A phenylalanine on one of the target's helices lay in the middle of this binding site, with a methionine and a pair of glutamates nearby. The target was a putative bacterial homoserine dehydrogenase, and the binder was a helical miniprotein of 68 residues. Every structure here was predicted, and every binding outcome was drawn from those predictions, with nothing measured.

The target sequence: MASAGLRREATGAATGWRGDVVATAKRALRAGEVLDGEGGYTVYGKLMPAAASLAGGYLPLGLAHKVRLKRDIADGRPVGWNDVEFDARSEAVQFRREMEAAFR

The starting binder: NSGVKFSKREERIADGAIIMVLHLIAAGMTPEEYEGFAKFTRKRFKRKGLTEEQFEAFIEFVEETYLN

Here is the predicted structure of the unmutated complex.
């Protein structure tokens, strides 16, 4: 087990950003489906440590609407950034991606 | 603050930050985490060409609307 004391990423996540709510499949989802966000039929929010969300590259629930899946996602699995087509020009998307990079 | 204006571009930048603070609130944001968010947002607003006055107006709006 790697020591948390040797990695700034773990320490930084613990001090600056603790929890994240990630989009998680409510059912088996197919490539081509459009996610309909919180309260819809495709995804729900799963709370997890922010460090785990960043390590997994998961899509925050707040951005999981009007984005199209590129591949199938099994029931109960988190949706990742790499699993969707998203609008890179969106200020919310840019803000979140910059937060992920700054990670402190 | 009276008289603080945002262009359409500046409003989109502020709206993006609002979406993220609401997301953090839903995830259980602590006061320390809010302070980090605010510092991050201040730097981002400056980089995107917004003024300190616009940043302060944004923070006042967030605190009054979502955090009181």
């Amino acid at each position: 087990m790697a020591s948390a004391g040797l990695r700034r990423e773990a320490t930084g996540a613990a001090t600056g950003w603790r929890g994240d709510v990630v989009a998680t499949a409510k059912r088996a989802l197919r490539a081509g489906e459009v996610l309909d966000g919180e309260g819809g039929y495709t995804v729900y929010g799963k709370l997890m440590p922010a460090a785990a969300s960043l390590a997994g590259g998961y899509l925050p629930l707040g951005l999981a609407h009007k984005v199209r899946l590129k591949r199938d996602i099994a029931d109960g699995r988190p949706v990742g950034w790499n699993d969707v087509e998203f609008d890179a020009r969106s200020e919310a998307v840019q803000f979140r991606r910059e937060m992920e990079a700054a990670f402190r | 603050n009276s008289g603080v204006k945002f262009s359409k571009r500046e409003e989109r930048i502020a709206d993006g930050a609002i979406i993220m603070v609401l997301h953090l609130i839903a995830a259980g944001m602590t006061p320390e985490e809010y302070e980090g968010f605010a510092k991050f947002t201040r730097k981002r607003f400056k980089r995107k060409g917004l003024t300190e006055e616009q940043f302060e107006a944004f923070i006042e709006f967030v605190e009054e609307t979502y955090l009181n």

Trial 1 made two mutations in the binder's first helix, alanine 17 to tyrosine and methionine 20 to aspartate. The alanine had rested on that central target residue, Phe95, and the methionine against the target's Leu63, Phe95, Arg96 and Met99. Predicted affinity fell sharply, and the binder could no longer be placed reliably. The tyrosine may have been too large, or the aspartate's charge unwelcome among oily side chains, but the trial did not separate them.

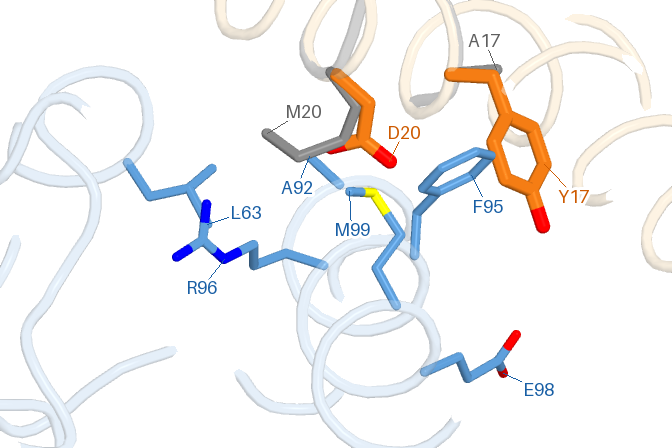
Methionine 20 to aspartate and alanine 17 to tyrosine, overlaid on the earlier pose, with old side chains gray, new ones orange, and target residues including Phe95 and Met99 blue. Throughout, dashed lines are the polar contacts of just the one model drawn; the text follows the consensus of the predictions, so the two can differ.

Trial 2 changed methionine 20 to phenylalanine, at the same spot between the target's Leu63 and Phe95. Computed binding went down. The ring kept the target's Phe95, Arg96 and Met99 and traded Leu63 for Trp17, while binder Leu24 lost touch with Met99. Perhaps the rigid ring disturbed the packing around it.

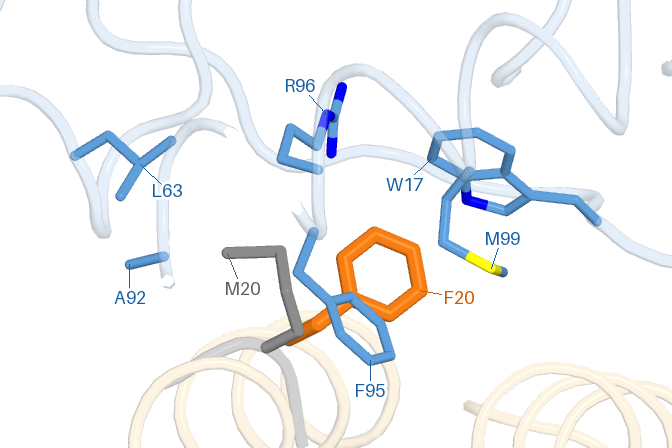
Methionine 20 to phenylalanine, among the target's Trp17, Leu63, Phe95 and Met99.

Trial 3 paired isoleucine 19 to threonine, beside the target's Ala92, with methionine 20 to glutamine, over Phe95 and its neighbors. Predicted affinity rose, and both mutations were carried forward. The threonine still touched Ala92, while the glutamine lay against the target's Phe95 and Met99 and hydrogen-bonded to Arg96. A flexible, uncharged chain with a polar tip plausibly suited this mixed surface, although neither mutation could be credited alone.

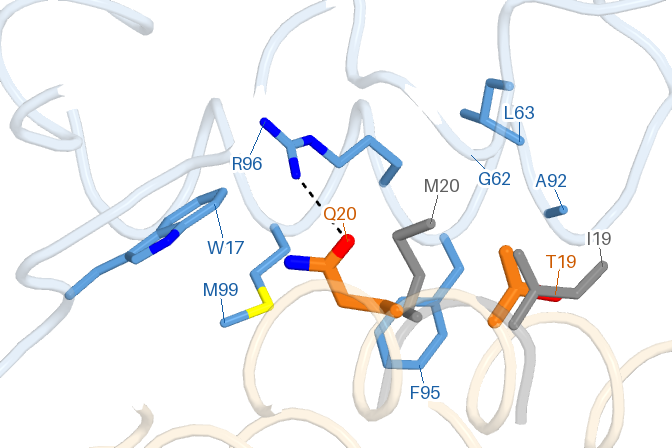
Isoleucine 19 to threonine and methionine 20 to glutamine, with the target's Ala92, Phe95, Arg96 and Met99.

In trial 4, the mutation was leucine 24 to isoleucine, where the first helix met the target's Trp17 and Met99. It underperformed the best design so far in silico. Only the Met99 contact remained, suggesting that a side chain branched nearer the backbone could not reach the tryptophan.

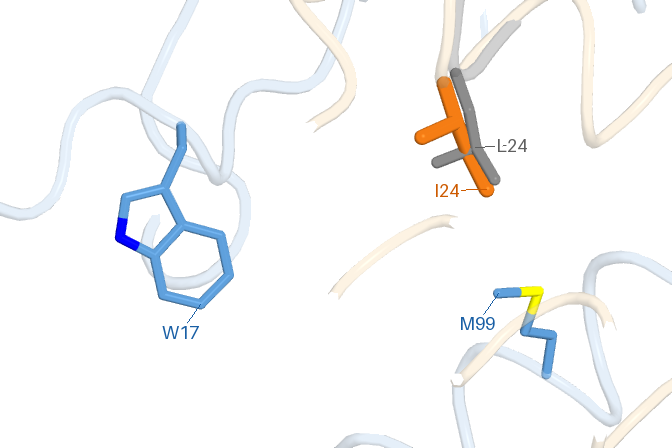
Leucine 24 to isoleucine, beside the target's Trp17 and Met99.

Trial 5 moved to the second helix with glutamate 33 to aspartate. The glutamate had lain along the target loop of Gly16, Trp17 and Arg18, hydrogen-bonding to the backbone of Arg18. The predicted effect was positive, and the mutation was kept. Aspartate bonded to the backbone of both Trp17 and Arg18, so the shorter chain seemed to position its carboxylate better, even though binder Arg44 lost a hydrogen bond to the target's Gln94.

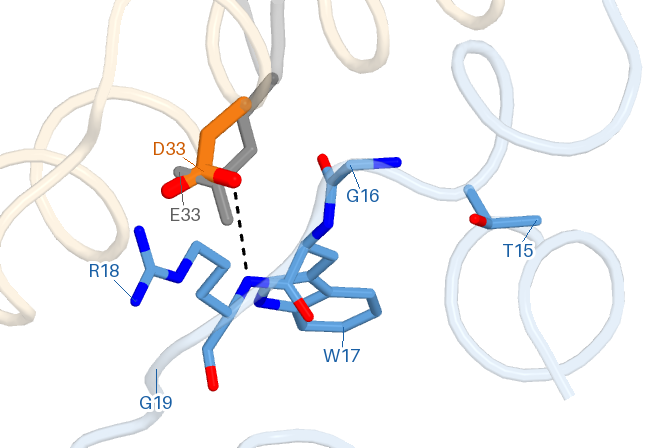
Glutamate 33 to aspartate, with the target's Gly16, Trp17 and Arg18.

Trial 6 combined histidine 23 to tryptophan with lysine 48 to asparagine. The histidine, in the first helix, had touched the target's Val21 and Pro60 and hydrogen-bonded to Asp20, Arg96 and the Val21 backbone. The lysine, in the second helix, had formed a salt bridge with the target's Glu91. Computed binding dropped steeply. Tryptophan lay against the target's Pro60, Gly62, Leu63 and Arg96 without those hydrogen bonds, and asparagine found no lasting partner. The bulky ring, the missing salt bridge or both could have been responsible.

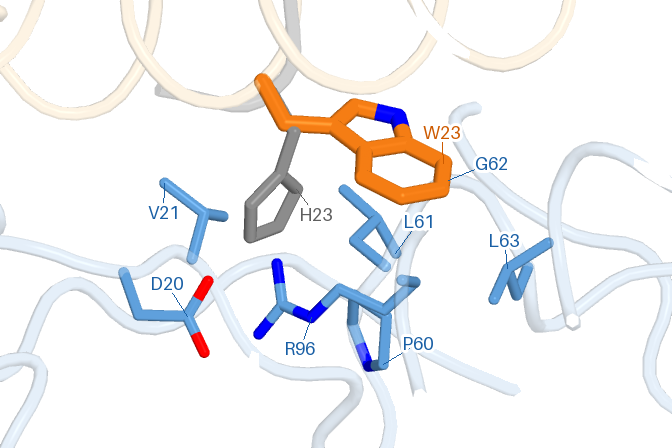
Histidine 23 to tryptophan, near the target's Asp20, Pro60, Leu63 and Arg96.

Trial 7 changed only histidine 23 to tyrosine, amid the same target residues around Asp20 and Pro60. The predicted effect was strongly negative. Yet tyrosine hydrogen-bonded to the target's Asp20 and to the backbone of Val21 and Leu61, so the contacts offered no clear explanation. Possibly a ring larger than histidine's fitted only with strain.

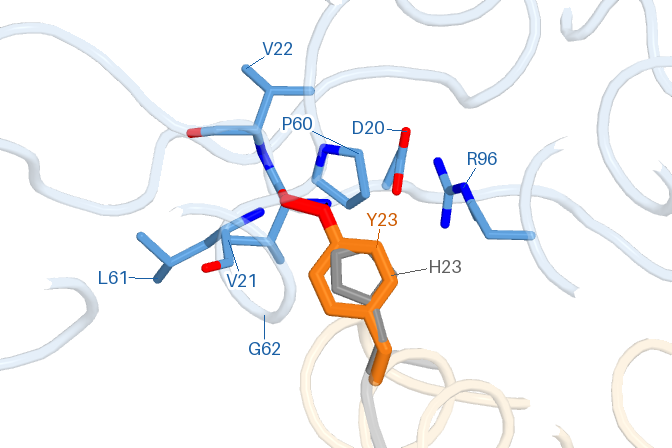
Histidine 23 to tyrosine, with the target's Asp20, Val21, Pro60 and Leu61.

Trial 8 made two mutations in the second helix, glutamate 35 to lysine and phenylalanine 40 to histidine. The glutamate had formed a salt bridge with the target's Arg8, and the phenylalanine had covered its Phe95, Glu98, Met99 and Ala102. Predicted affinity fell a long way. The charge reversal removed the bridge, histidine no longer reached Ala102, and binder Phe37 came away from Met99. Lost charge pairing and poorer hydrophobic packing were both plausible causes.

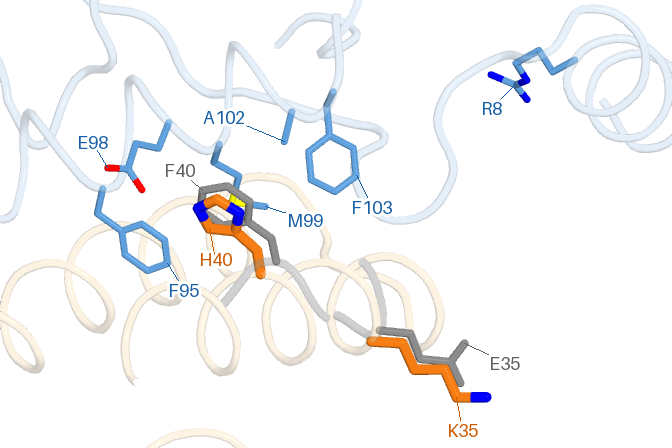
Glutamate 35 to lysine and phenylalanine 40 to histidine, with the target's Arg8, Phe95, Met99 and Ala102.

Trial 9 brought aspartate 33 to proline and arginine 47 to methionine. The aspartate had held the target's backbone at Trp17 and Arg18, while the arginine had paired with its Glu98. This variant badly underperformed in silico, yielding no dependable bound arrangement. Proline lacked the carboxylate and methionine the positive charge, so either might have removed an anchor.

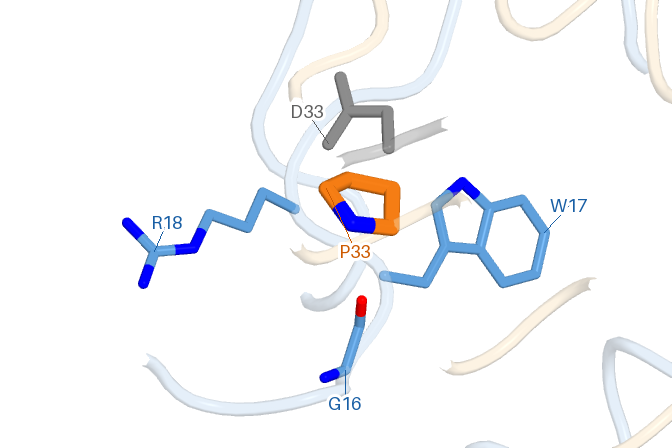
Aspartate 33 to proline, beside the target's Gly16, Trp17 and Arg18.

Trial 10 changed lysine 39 to glutamate in the second helix and phenylalanine 61 to histidine in the third. Neither old residue had been in consistent contact with the target. Computed binding went up, and both mutations joined the best design so far. The new residues made no persistent contacts either, which left the gain unexplained. An effect on the binder's overall charge or fold was one possibility.

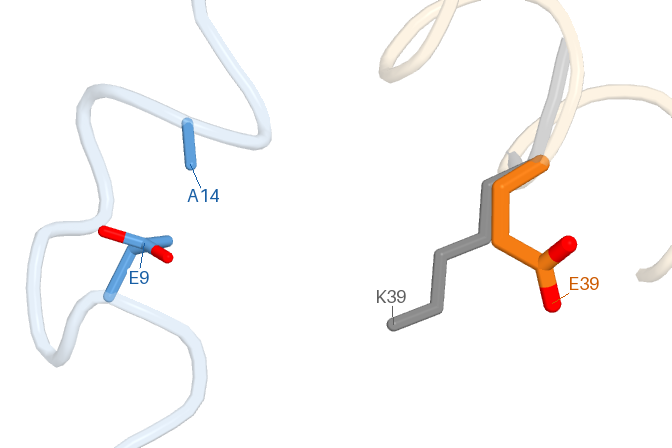
Lysine 39 to glutamate, with the target's Glu9 and Ala14.

Trial 11 was glycine 16 to isoleucine, where the binder's first helix just grazed the target's Glu91, Ala92 and Phe95. Predicted affinity plunged, and the modelled complex had no trustworthy placement for the binder. The helices probably passed too closely there to admit a branched side chain.

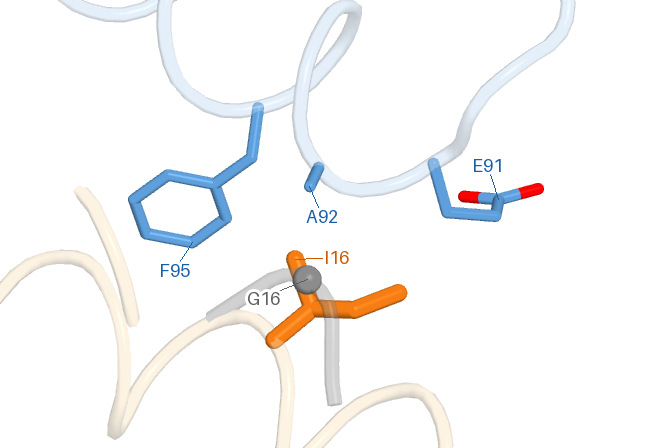
Glycine 16 to isoleucine on the binder, facing the target's Glu91, Ala92 and Phe95.

Trial 12 changed phenylalanine 40 to valine. By then, that ring touched the target's Phe103 as well as Phe95, Glu98, Met99 and Ala102. The result was a large fall in computed binding. Valine reached only Phe95 and Met99, binder Gln20 lost its hydrogen bond to the target's Arg96, and binder Phe37 lost Met99. Consistent with the earlier histidine variant, this patch appeared to need a large hydrophobic side chain.

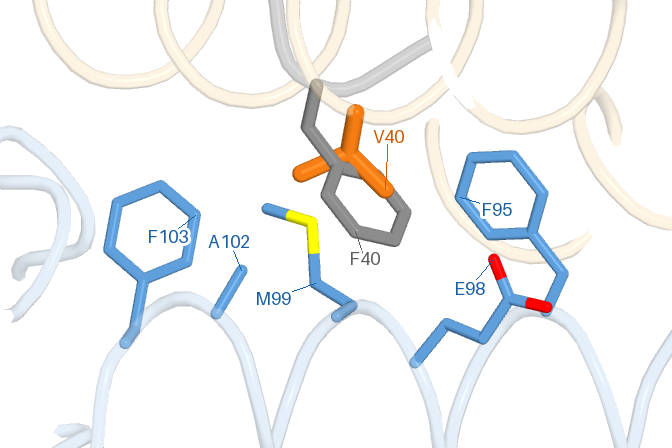
Phenylalanine 40 to valine, against the target's Phe95, Met99, Ala102 and Phe103.

Trial 13 joined phenylalanine 37 to alanine with arginine 44 to lysine, both in the second helix. The phenylalanine had sat on the target's Phe95 and Met99, and the arginine had crossed Phe95 while forming salt bridges with Glu91 and Glu98. The predicted effect was heavily negative. Alanine lost contact, the new lysine bridged only to Glu98, and binder Lys48 also let go of Glu91. Packing and charge pairing thinned together, so either could have driven the loss.

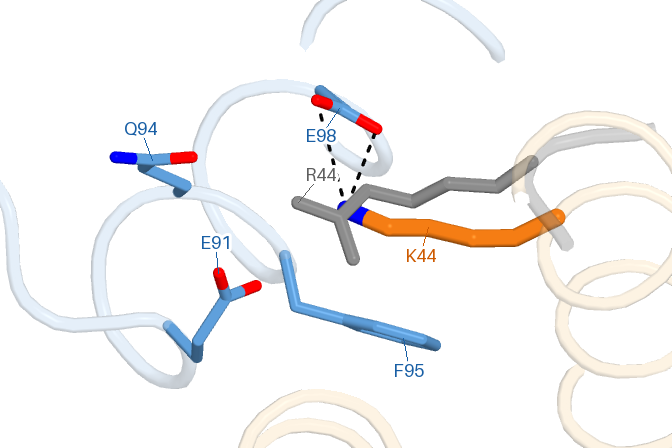
Arginine 44 to lysine, with the target's Glu91, Gln94, Phe95 and Glu98.

Trial 14 combined aspartate 33 to glutamate, at the target's Trp17 and Arg18, with phenylalanine 37 to tryptophan, over its Phe95 and Met99. Predicted affinity fell. Glutamate gave up the bond to the Trp17 backbone, and tryptophan kept Phe95 but not Met99. Undoing the mutation from trial 5 might have been enough to account for this, so the tryptophan's own effect remained uncertain.

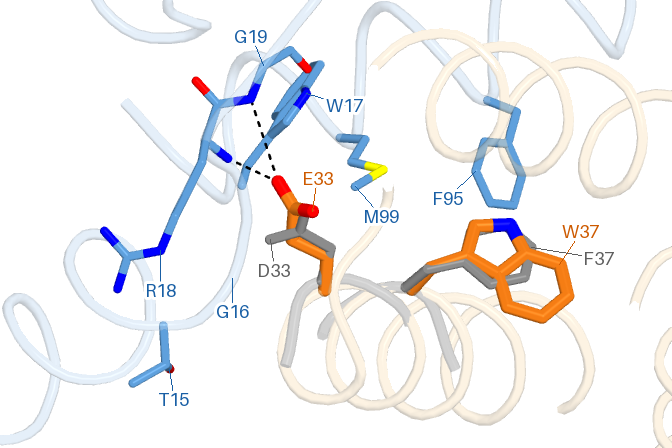
Aspartate 33 to glutamate and phenylalanine 37 to tryptophan, with the target's Trp17, Arg18, Phe95 and Met99.

Trial 15 changed histidine 23 to methionine, replacing the ring that hydrogen-bonded to the target's Asp20, Val21 and Arg96. It outperformed the best design so far in silico and took its place. Methionine made none of those bonds and instead nestled against the target's Pro60, Gly62 and Leu63. Tryptophan had reached these residues too, so the likely advantage was a slim, flexible chain that could follow the nonpolar surface without crowding it.

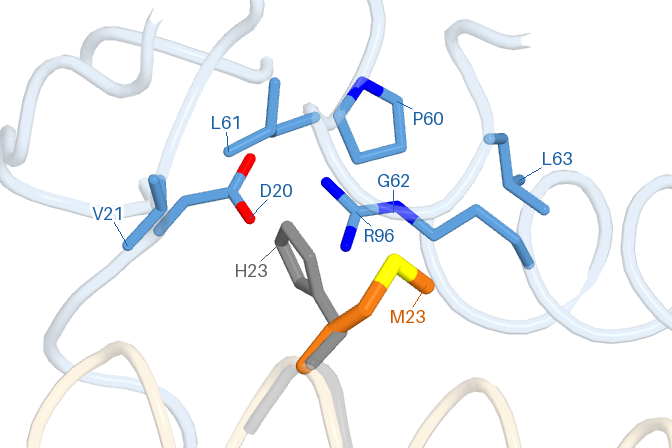
Histidine 23 to methionine, near the target's Asp20, Pro60, Gly62 and Leu63.

Trial 16 made the mutation glycine 16 to lysine, at the binder's light contact with the target's Glu91, Ala92 and Phe95. Computed binding went far down. Lysine touched Glu91 and Ala92, but binder Ile13 and Lys48 lost Glu91, and binder Thr19 lost Ala92. As with isoleucine, the added bulk probably kept the helices apart.

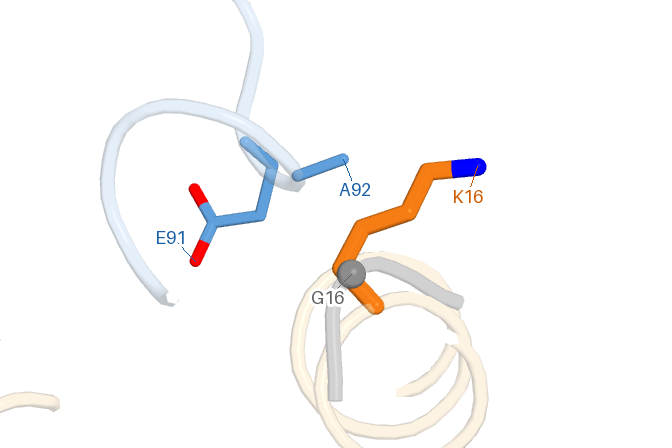
Glycine 16 to lysine on the binder, beside the target's Glu91 and Ala92.

Trial 17 changed glutamate 39 to glutamine, at a position with no regular partner on the target. Predicted affinity was essentially unchanged, and the glutamate stayed. Glutamine also found no partner, and the result suggested that a negative charge was not needed there.

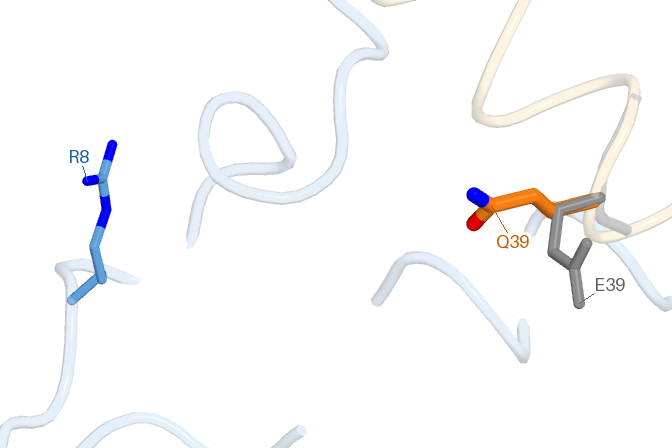
Glutamate 39 to glutamine, with the target's Arg8.

The overall best was therefore the design from trial 15: NSGVKFSKREERIADGAITQVLMLIAAGMTPEDYEGFAEFTRKRFKRKGLTEEQFEAFIEHVEETYLN

It carried isoleucine 19 to threonine, methionine 20 to glutamine, histidine 23 to methionine, glutamate 33 to aspartate, lysine 39 to glutamate and phenylalanine 61 to histidine. Its predicted affinity was far above that of the starting binder, and its interface was modelled with confidence.

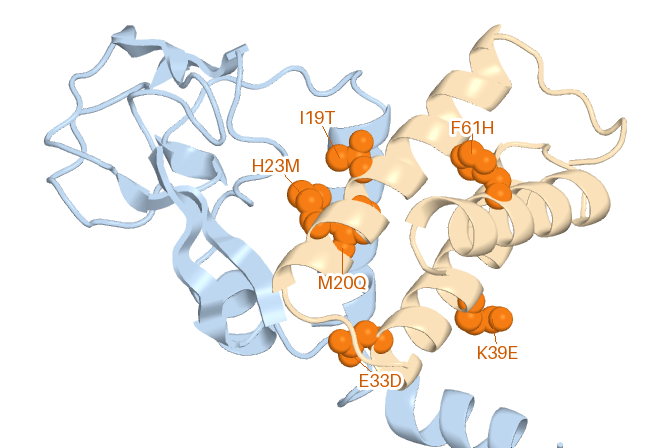
The whole final complex, with the target pale blue, the binder pale orange, and side chains that differed from the start as orange spheres.

So what did this target want from a binder? The predictions favored hydrophobic cover for the target's Phe95 and Met99, most clearly from phenylalanine at binder position 40, with Phe37 alongside and Leu24 reaching the target's Trp17. They favored flexible, uncharged side chains in the first helix: methionine at 23 for the target's Pro60 and Leu63, and glutamine at 20 for its Arg96, introduced together with threonine at 19. Around that core, they favored aspartate at 33 for the backbone of the target's Trp17 and Arg18. Binder Arg44, Arg47 and Lys48 remained opposite the target's Glu91 and Glu98, although none was tested alone.

The predictions argued against added bulk at binder Gly16, large rings at 20 or 23, isoleucine at 24 and a small side chain at 40. Less certainly, because those mutations came in pairs, they also argued against tyrosine at 17, aspartate at 20 and giving up the salt bridges at the rim. Overall, they seemed to favor hydrogen bonds only where the side chain making them also fitted the space.